# Reading a nanobody interface with an Agromyces addiction module component

The target, an addiction module component from Agromyces (possibly one domain of it): MGMTEDTAAGRVEIERWWPHLSIEAKHRLLAELDADLDAETVAEIESITGGAAPDRLTPAEQRFVITQIEAVD

The starting nanobody: QWQLVESGGGLVQAGGSLRLSCTASGFTTPILAEGWYRQTAGNEREWVAFITIGGSEIYADSVEGRFTISRDNAKNTVYLQMNSLKPEDTAVYYCAATAFDEDRYGFILYWGQGTPVTVSS

A model of the two together, with the target as the first chain:
Amino acid sequence: MGMTEDTAAGRVEIERWWPHLSIEAKHRLLAELDADLDAETVAEIESITGGAAPDRLTPAEQRFVITQIEAVD
Amino acid sequence: QWQLVESGGGLVQAGGSLRLSCTASGFTTPILAEGWYRQTAGNEREWVAFITIGGSEIYADSVEGRFTISRDNAKNTVYLQMNSLKPEDTAVYYCAATAFDEDRYGFILYWGQGTPVTVSS
């Protein structure tokens, strides 16, 4: 039933949607970490979360994105 | 064969400045972001600063306002200007670059060999 406090309350953690973004959306986001997210990327996030998406990344979220990249020896 | 070649490290007095350089070559896809990590003995590498292909600059809190990252696309070179250096900035500084790897189907972080920086008090 109705909306729960969790789904109504706030910002969805980036860990829940970043792994599911298309390669194209990840590419665009990595190219401009400190800019407003474009409409296509926002729409993907909304589809993944079933709801809210951010307008732009916080500094902590920018750091998360940088750290999710697999290191090569 | 890709390469990241760092230079500019050395010994400097507290309050001084250094400029690190990193030249990239041999990457088969465009580099999306480049930057620097640093590591002190006995600790994990810590992120310092990155610049994206679109020009976004992002900094760790500990260096913001003192360090400036920039890129010269014609030379495939990223610079880290380190001002107002403190003894706690002493570390090995590693250049890093991220690009899409078609064989792994993912974004990969590539590392240089590191350049040591020592800031004496």

The site on the target combines helical residues (Ile23, Lys26, His27, Leu30, Ala31, Gln62, Arg63, Ile66) with two loop stretches, Glu32 to Asp34 and Ile69 to Val72. Numbering is sequential along each chain and follows no antibody scheme. Every structure and binding outcome here is computed, with nothing measured.

Mutations are always in the binder, and target residues are marked as such. Each mutant is compared with the baseline, meaning the best design so far.

## CDR1, CDR2 and the target helices

Thr52Ala + Gly54Pro changes two CDR2 residues that hydrogen-bond to the backbone of target Ala31, with Thr52 also resting against target Ala31 and Leu33. The result is a predicted loss. No reliable complex emerges, but alanine lacks the hydroxyl and proline the backbone NH, so either could break a hydrogen bond.

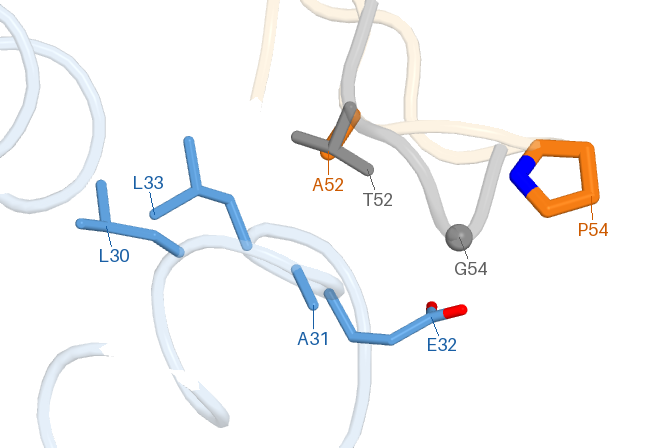
Thr52Ala + Gly54Pro overlaid on the earlier pose near target Leu30 to Leu33, with old side chains gray, new ones orange and target residues blue. Here and below, any dashes link polar atoms that lie close in one sampled model; some don't hold up in repeat predictions, and the text doesn't count them.

Ile53Leu alters a CDR2 side chain lying against target Ala31. Predicted binding is essentially unchanged, so isoleucine stays. Leucine makes the same contact, suggesting that either shape fits.

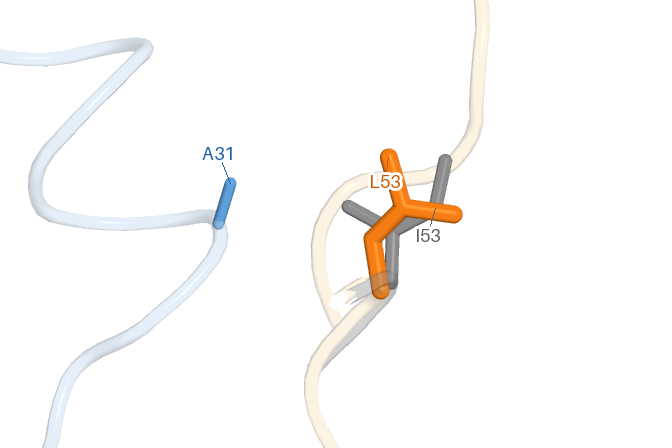
Ile53Leu beside target Ala31.

Leu32Val shortens a CDR1 residue that touches target His27 and Leu30. This mutant is level with the baseline and is not kept. Valine only grazes those residues and target Ala31, so leucine's closer contact seems dispensable.

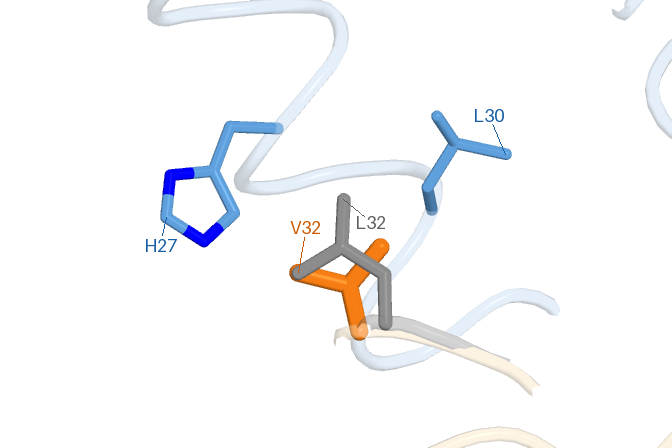
Leu32Val with target His27 and Leu30.

Thr52His + Tyr105Met replaces the threonine bonded to target Ala31 and a CDR3 tyrosine that leans on target Ile23. It is a poorer predicted binder, with no dependable placement. Histidine may be too bulky so near the target backbone, though the lost tyrosine ring could also matter.

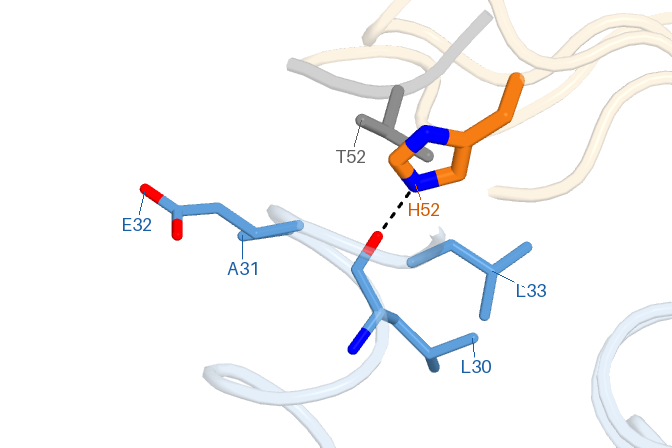
Thr52His near target Leu30 to Leu33.

Phe50Asp + Tyr105Asn swaps out the rings touching target Ile66 and Ile23, respectively. A predicted loss follows, and the binding geometry is uncertain. Small polar groups are probably poor partners for these two hydrophobic side chains.

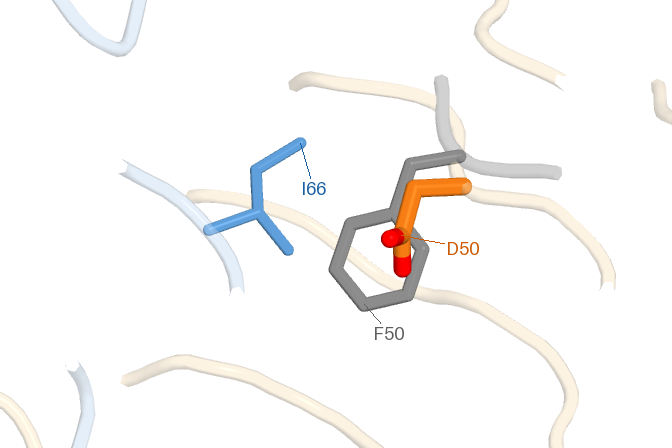
Phe50Asp beside target Ile66.

Leu32Val + Ala33Leu trims the contact with target His27 and Leu30 while enlarging a CDR1 alanine that has no steady partner. The pair gives a predicted gain and becomes the baseline. Val32 touches target Leu30, binder Leu33 brushes target Leu30, Ile66 and Ile69, and binder Phe107 loses contact with target Ile23. Since Leu32Val alone is neutral, Ala33Leu is the likely contributor, perhaps by filling space between hydrophobic patches.

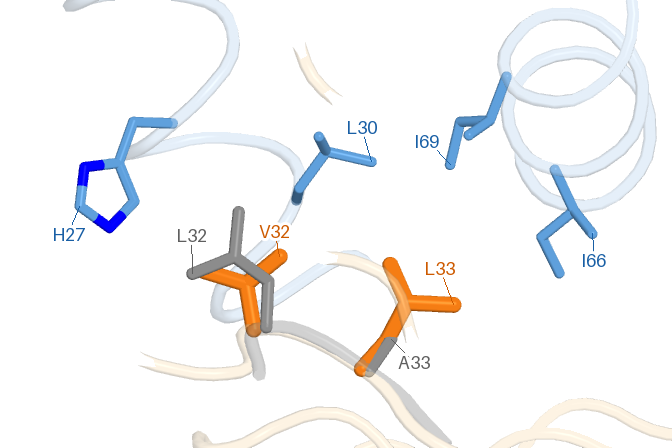
Leu32Val + Ala33Leu with target His27, Leu30, Ile66 and Ile69.

## CDR3 and its neighboring loops

Thr52Phe + Phe107Glu changes the threonine at target Ala31 and the CDR3 ring lying across target Lys26, His27 and Leu30. The predicted loss is large, and the complex cannot be placed with confidence. Glutamate would put a charge where a ring covers the helix, while phenylalanine cannot supply threonine's hydrogen bond.

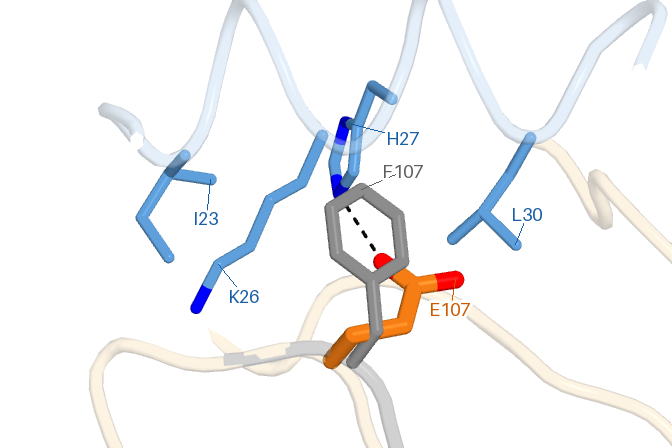
Phe107Glu with target Ile23, Lys26, His27 and Leu30.

Tyr59His + Phe107Glu pairs the same ring replacement with a change at binder Tyr59, whose backbone hydrogen-bonds to target Arg63. This is a far poorer predicted binder, again without a trustworthy structure. Phe107Glu is common to both large losses and is the main suspect, although it is not tested alone.

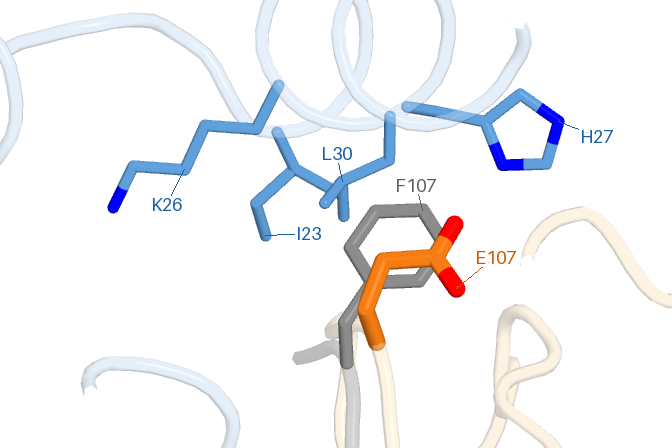
Phe107Glu from this mutant, shown against target Ile23, Lys26, His27 and Leu30.

Val32Ser + Ile108Leu alters the contacts with target Leu30 and Val72, respectively. It comes out as a predicted loss, with unresolved contacts. Serine gives up hydrophobic surface and leucine moves the side chain's branch point, and either might be responsible.

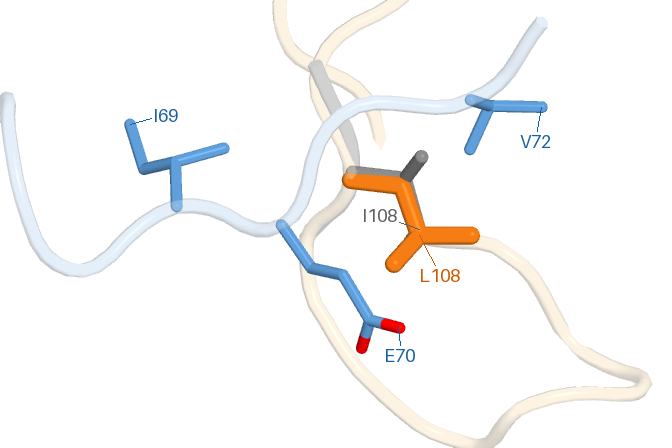
Ile108Leu near target Ile69, Glu70 and Val72.

Thr52Ser + Ser56Thr exchanges the CDR2 residues that hydrogen-bond to the backbones of target Ala31 and Asp34. The prediction hardly moves, and the baseline stands. Both bonds survive, although Ser52 loses threonine's nonpolar contacts. This suggests that the hydroxyl matters more than the methyl at position 52.

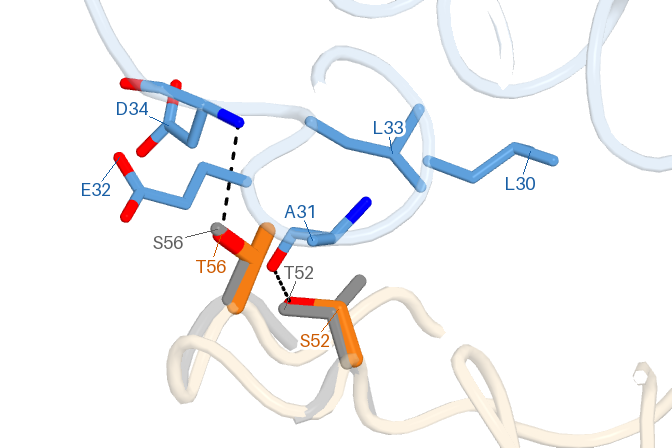
Thr52Ser + Ser56Thr along target Leu30 to Asp34.

Phe100Asp + Leu109Ile changes a CDR3 ring resting on target Ile23 and a leucine in light contact with target Ile69 and Glu70. The mutant is a poorer predicted binder and has no well-defined position on the target. A carboxylate facing isoleucine is a plausible cause, but the altered branching at 109 may contribute.

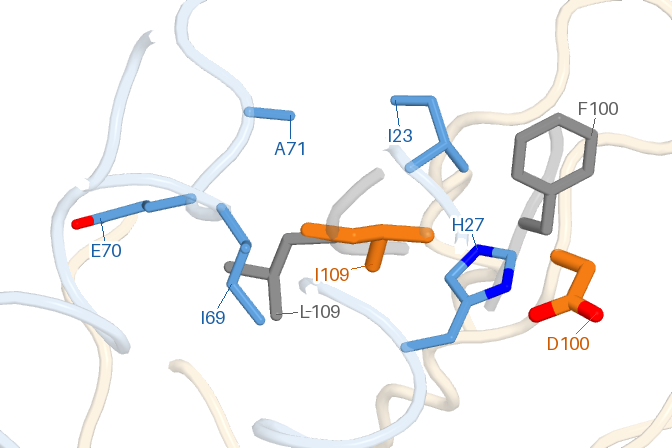
Phe100Asp + Leu109Ile with target Ile23, His27 and Ile69 to Ala71.

Tyr59Leu replaces the residue whose backbone bonds to target Arg63. There is no appreciable predicted change, and tyrosine is retained. Leucine keeps the bond, as expected for an interaction made by the main chain.

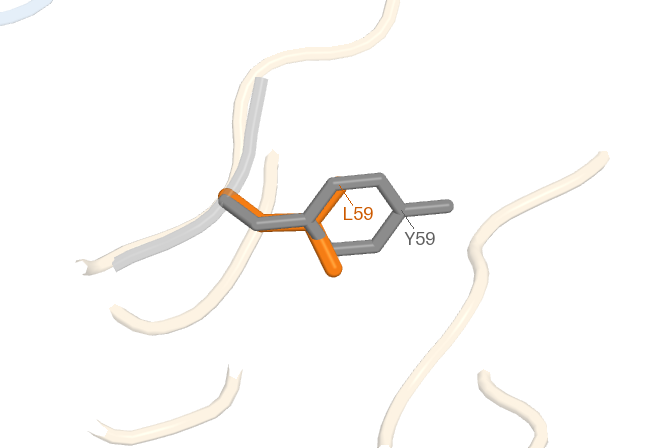
Tyr59Leu, with no target residue close enough to be drawn.

Leu33Thr + Phe50Tyr changes the binder leucine that skims target Leu30, Ile66 and Ile69, along with the ring on target Ile66. Together they produce a predicted loss. The new contacts are uncertain: the smaller, more polar threonine may undo the space filling by leucine, but this pair cannot separate the two effects.

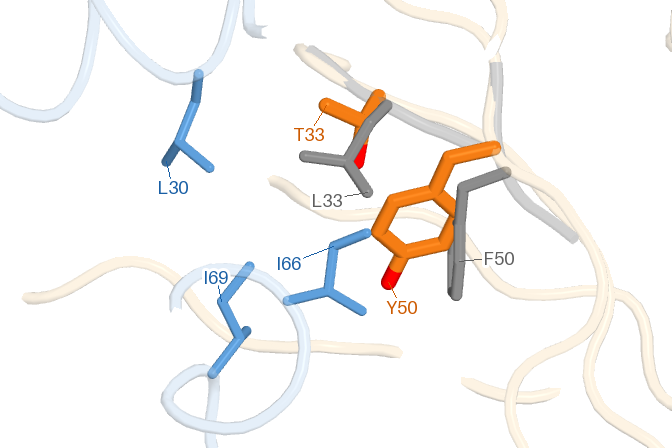
Leu33Thr + Phe50Tyr with target Leu30, Ile66 and Ile69.

## Around target His27 and Ile23

Pro30Glu replaces a CDR1 proline that has no consistent target contact. This is a better predicted binder and becomes the baseline. Binder Glu30 hydrogen-bonds to target His27, so the gain probably comes from reaching a new polar partner, though removing proline may also relax the loop.

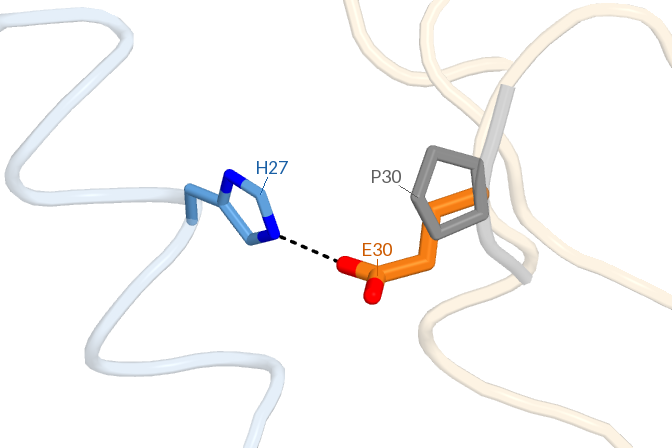
Pro30Glu beside target His27.

Phe100Leu puts an aliphatic side chain in place of the ring on target Ile23. The outcome is a predicted loss. Leu100 scarcely reaches that residue, binder Tyr105 loses it too, and binder Arg104 loses target Val72. The ring may therefore support the surrounding CDR3 loop in a way that a smaller hydrophobic group cannot.

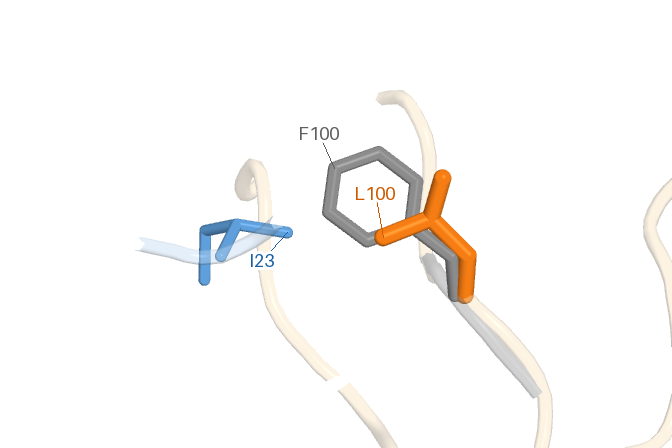
Phe100Leu beside target Ile23.

## Along target Ile66 to Val72

Phe50Tyr + Gly106Arg adds a hydroxyl to the ring on target Ile66 and a long side chain to a CDR3 glycine that just reaches target Ile23. It brings a predicted gain, and both mutations are carried forward.

Tyr50 keeps its contact, while Arg106 lightly touches target Ile23, Glu70 and Val72. Binder Phe107 and Leu109 both settle against target Ile69. In exchange, binder Ser56 and Leu109 lose hydrogen bonds to target Asp34 and Val72, respectively, and binder Ile58 leaves target Ile66. Closer packing around target Ile69 may explain the gain, but neither mutation can be credited alone. Tyrosine's acceptance here does make Leu33Thr the likelier cause of the earlier loss.

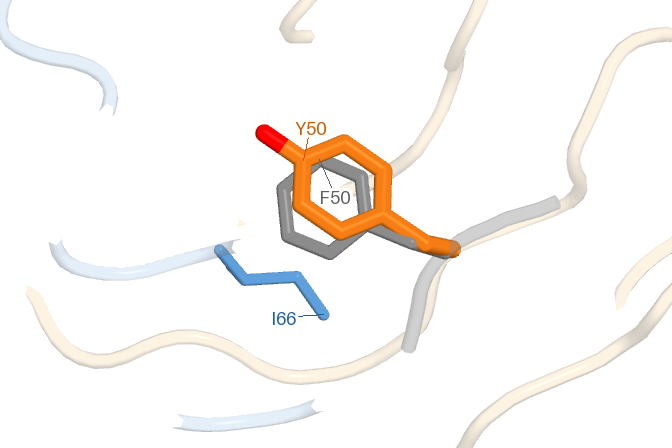
Phe50Tyr beside target Ile66.

Ile53Leu + Ile108Val makes conservative changes at the contacts with target Ala31 and Val72. The predicted gain is large, and this mutant becomes the baseline. Both residues keep their partners. Binder Val32 gains target Ala31 and binder Ile58 gains target Asp34, while binder Thr52 and Ile58 lose target Leu33. These shifts do not explain so large an effect. Ile53Leu alone is neutral in the starting design, which hints at Ile108Val or a combined effect in the new background.

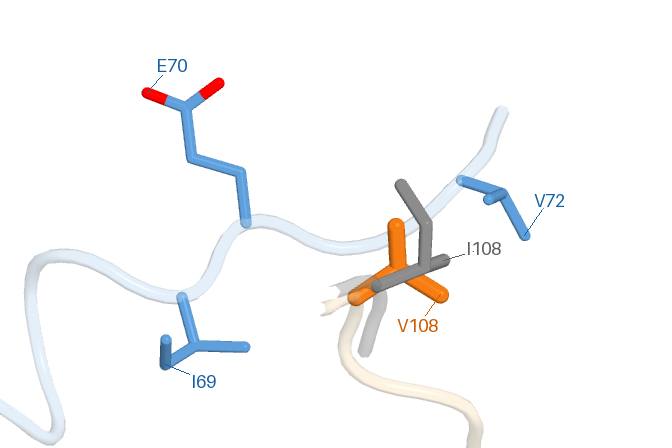
Ile108Val with target Ile69, Glu70 and Val72.

Arg106Glu + Phe107Arg reverses a charge at the edge of target Glu70 and replaces the ring now touching target Lys26, His27, Leu30 and Ile69. It is a far poorer predicted binder, with no reliable docking geometry. Glu106 might be repelled by target Glu70, and the result fits the idea that position 107 tolerates neither charge.

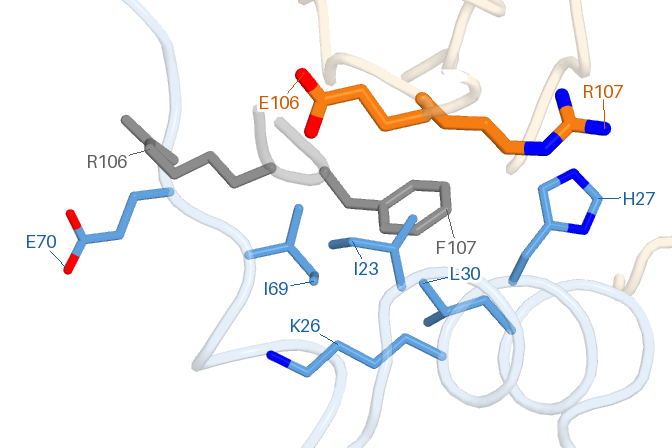
Arg106Glu + Phe107Arg overlaid on the earlier pose near target Ile23, Lys26, His27, Leu30, Ile69 and Glu70.

## The whole interface

The best design carries Pro30Glu + Leu32Val + Ala33Leu + Phe50Tyr + Ile53Leu + Gly106Arg + Ile108Val. It is a far better predicted binder than the start, and its interface is modelled with confidence.

Its sequence: QWQLVESGGGLVQAGGSLRLSCTASGFTTEIVLEGWYRQTAGNEREWVAYITLGGSEIYADSVEGRFTISRDNAKNTVYLQMNSLKPEDTAVYYCAATAFDEDRYRFVLYWGQGTPVTVSS

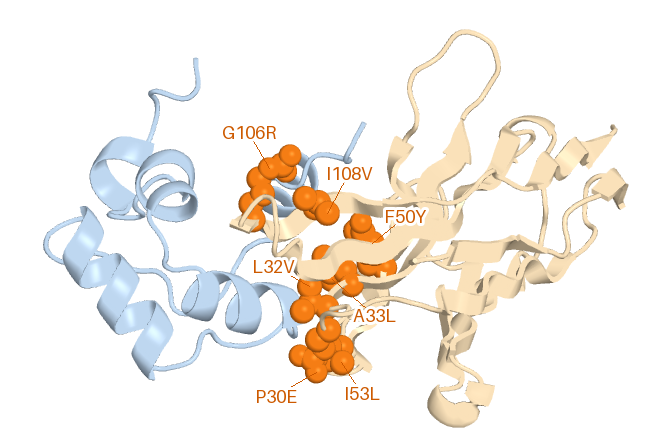
The final complex, with the target pale blue, the binder pale orange and side chains that differ from the start as orange spheres.

The predictions favor a broad hydrophobic face with a few well-placed hydrogen bonds. In CDR3, that means aromatic rings at 100 against target Ile23 and at 107 across target Lys26, His27, Leu30 and Ile69. Binder Val108 and Leu109 line the target's Ile69 to Val72 loop, with a backbone bond to target Glu70. An aromatic residue at binder position 50 covers target Ile66. In the framework, Trp47 and Trp111 add packing and Asp61 forms a salt bridge with target Arg63, though none of these is tested by mutation.

In CDR1, the predictions favor glutamate at 30 to reach target His27, an aliphatic residue at 32 and leucine at 33. In CDR2, they favor a small hydroxyl residue at 52 and keeping glycine at 54, both bonded to the backbone of target Ala31. Mostly on the evidence of paired mutations, they argue against bulk at 52, small polar replacements for the hydrophobic contacts and, above all, a charge at 107.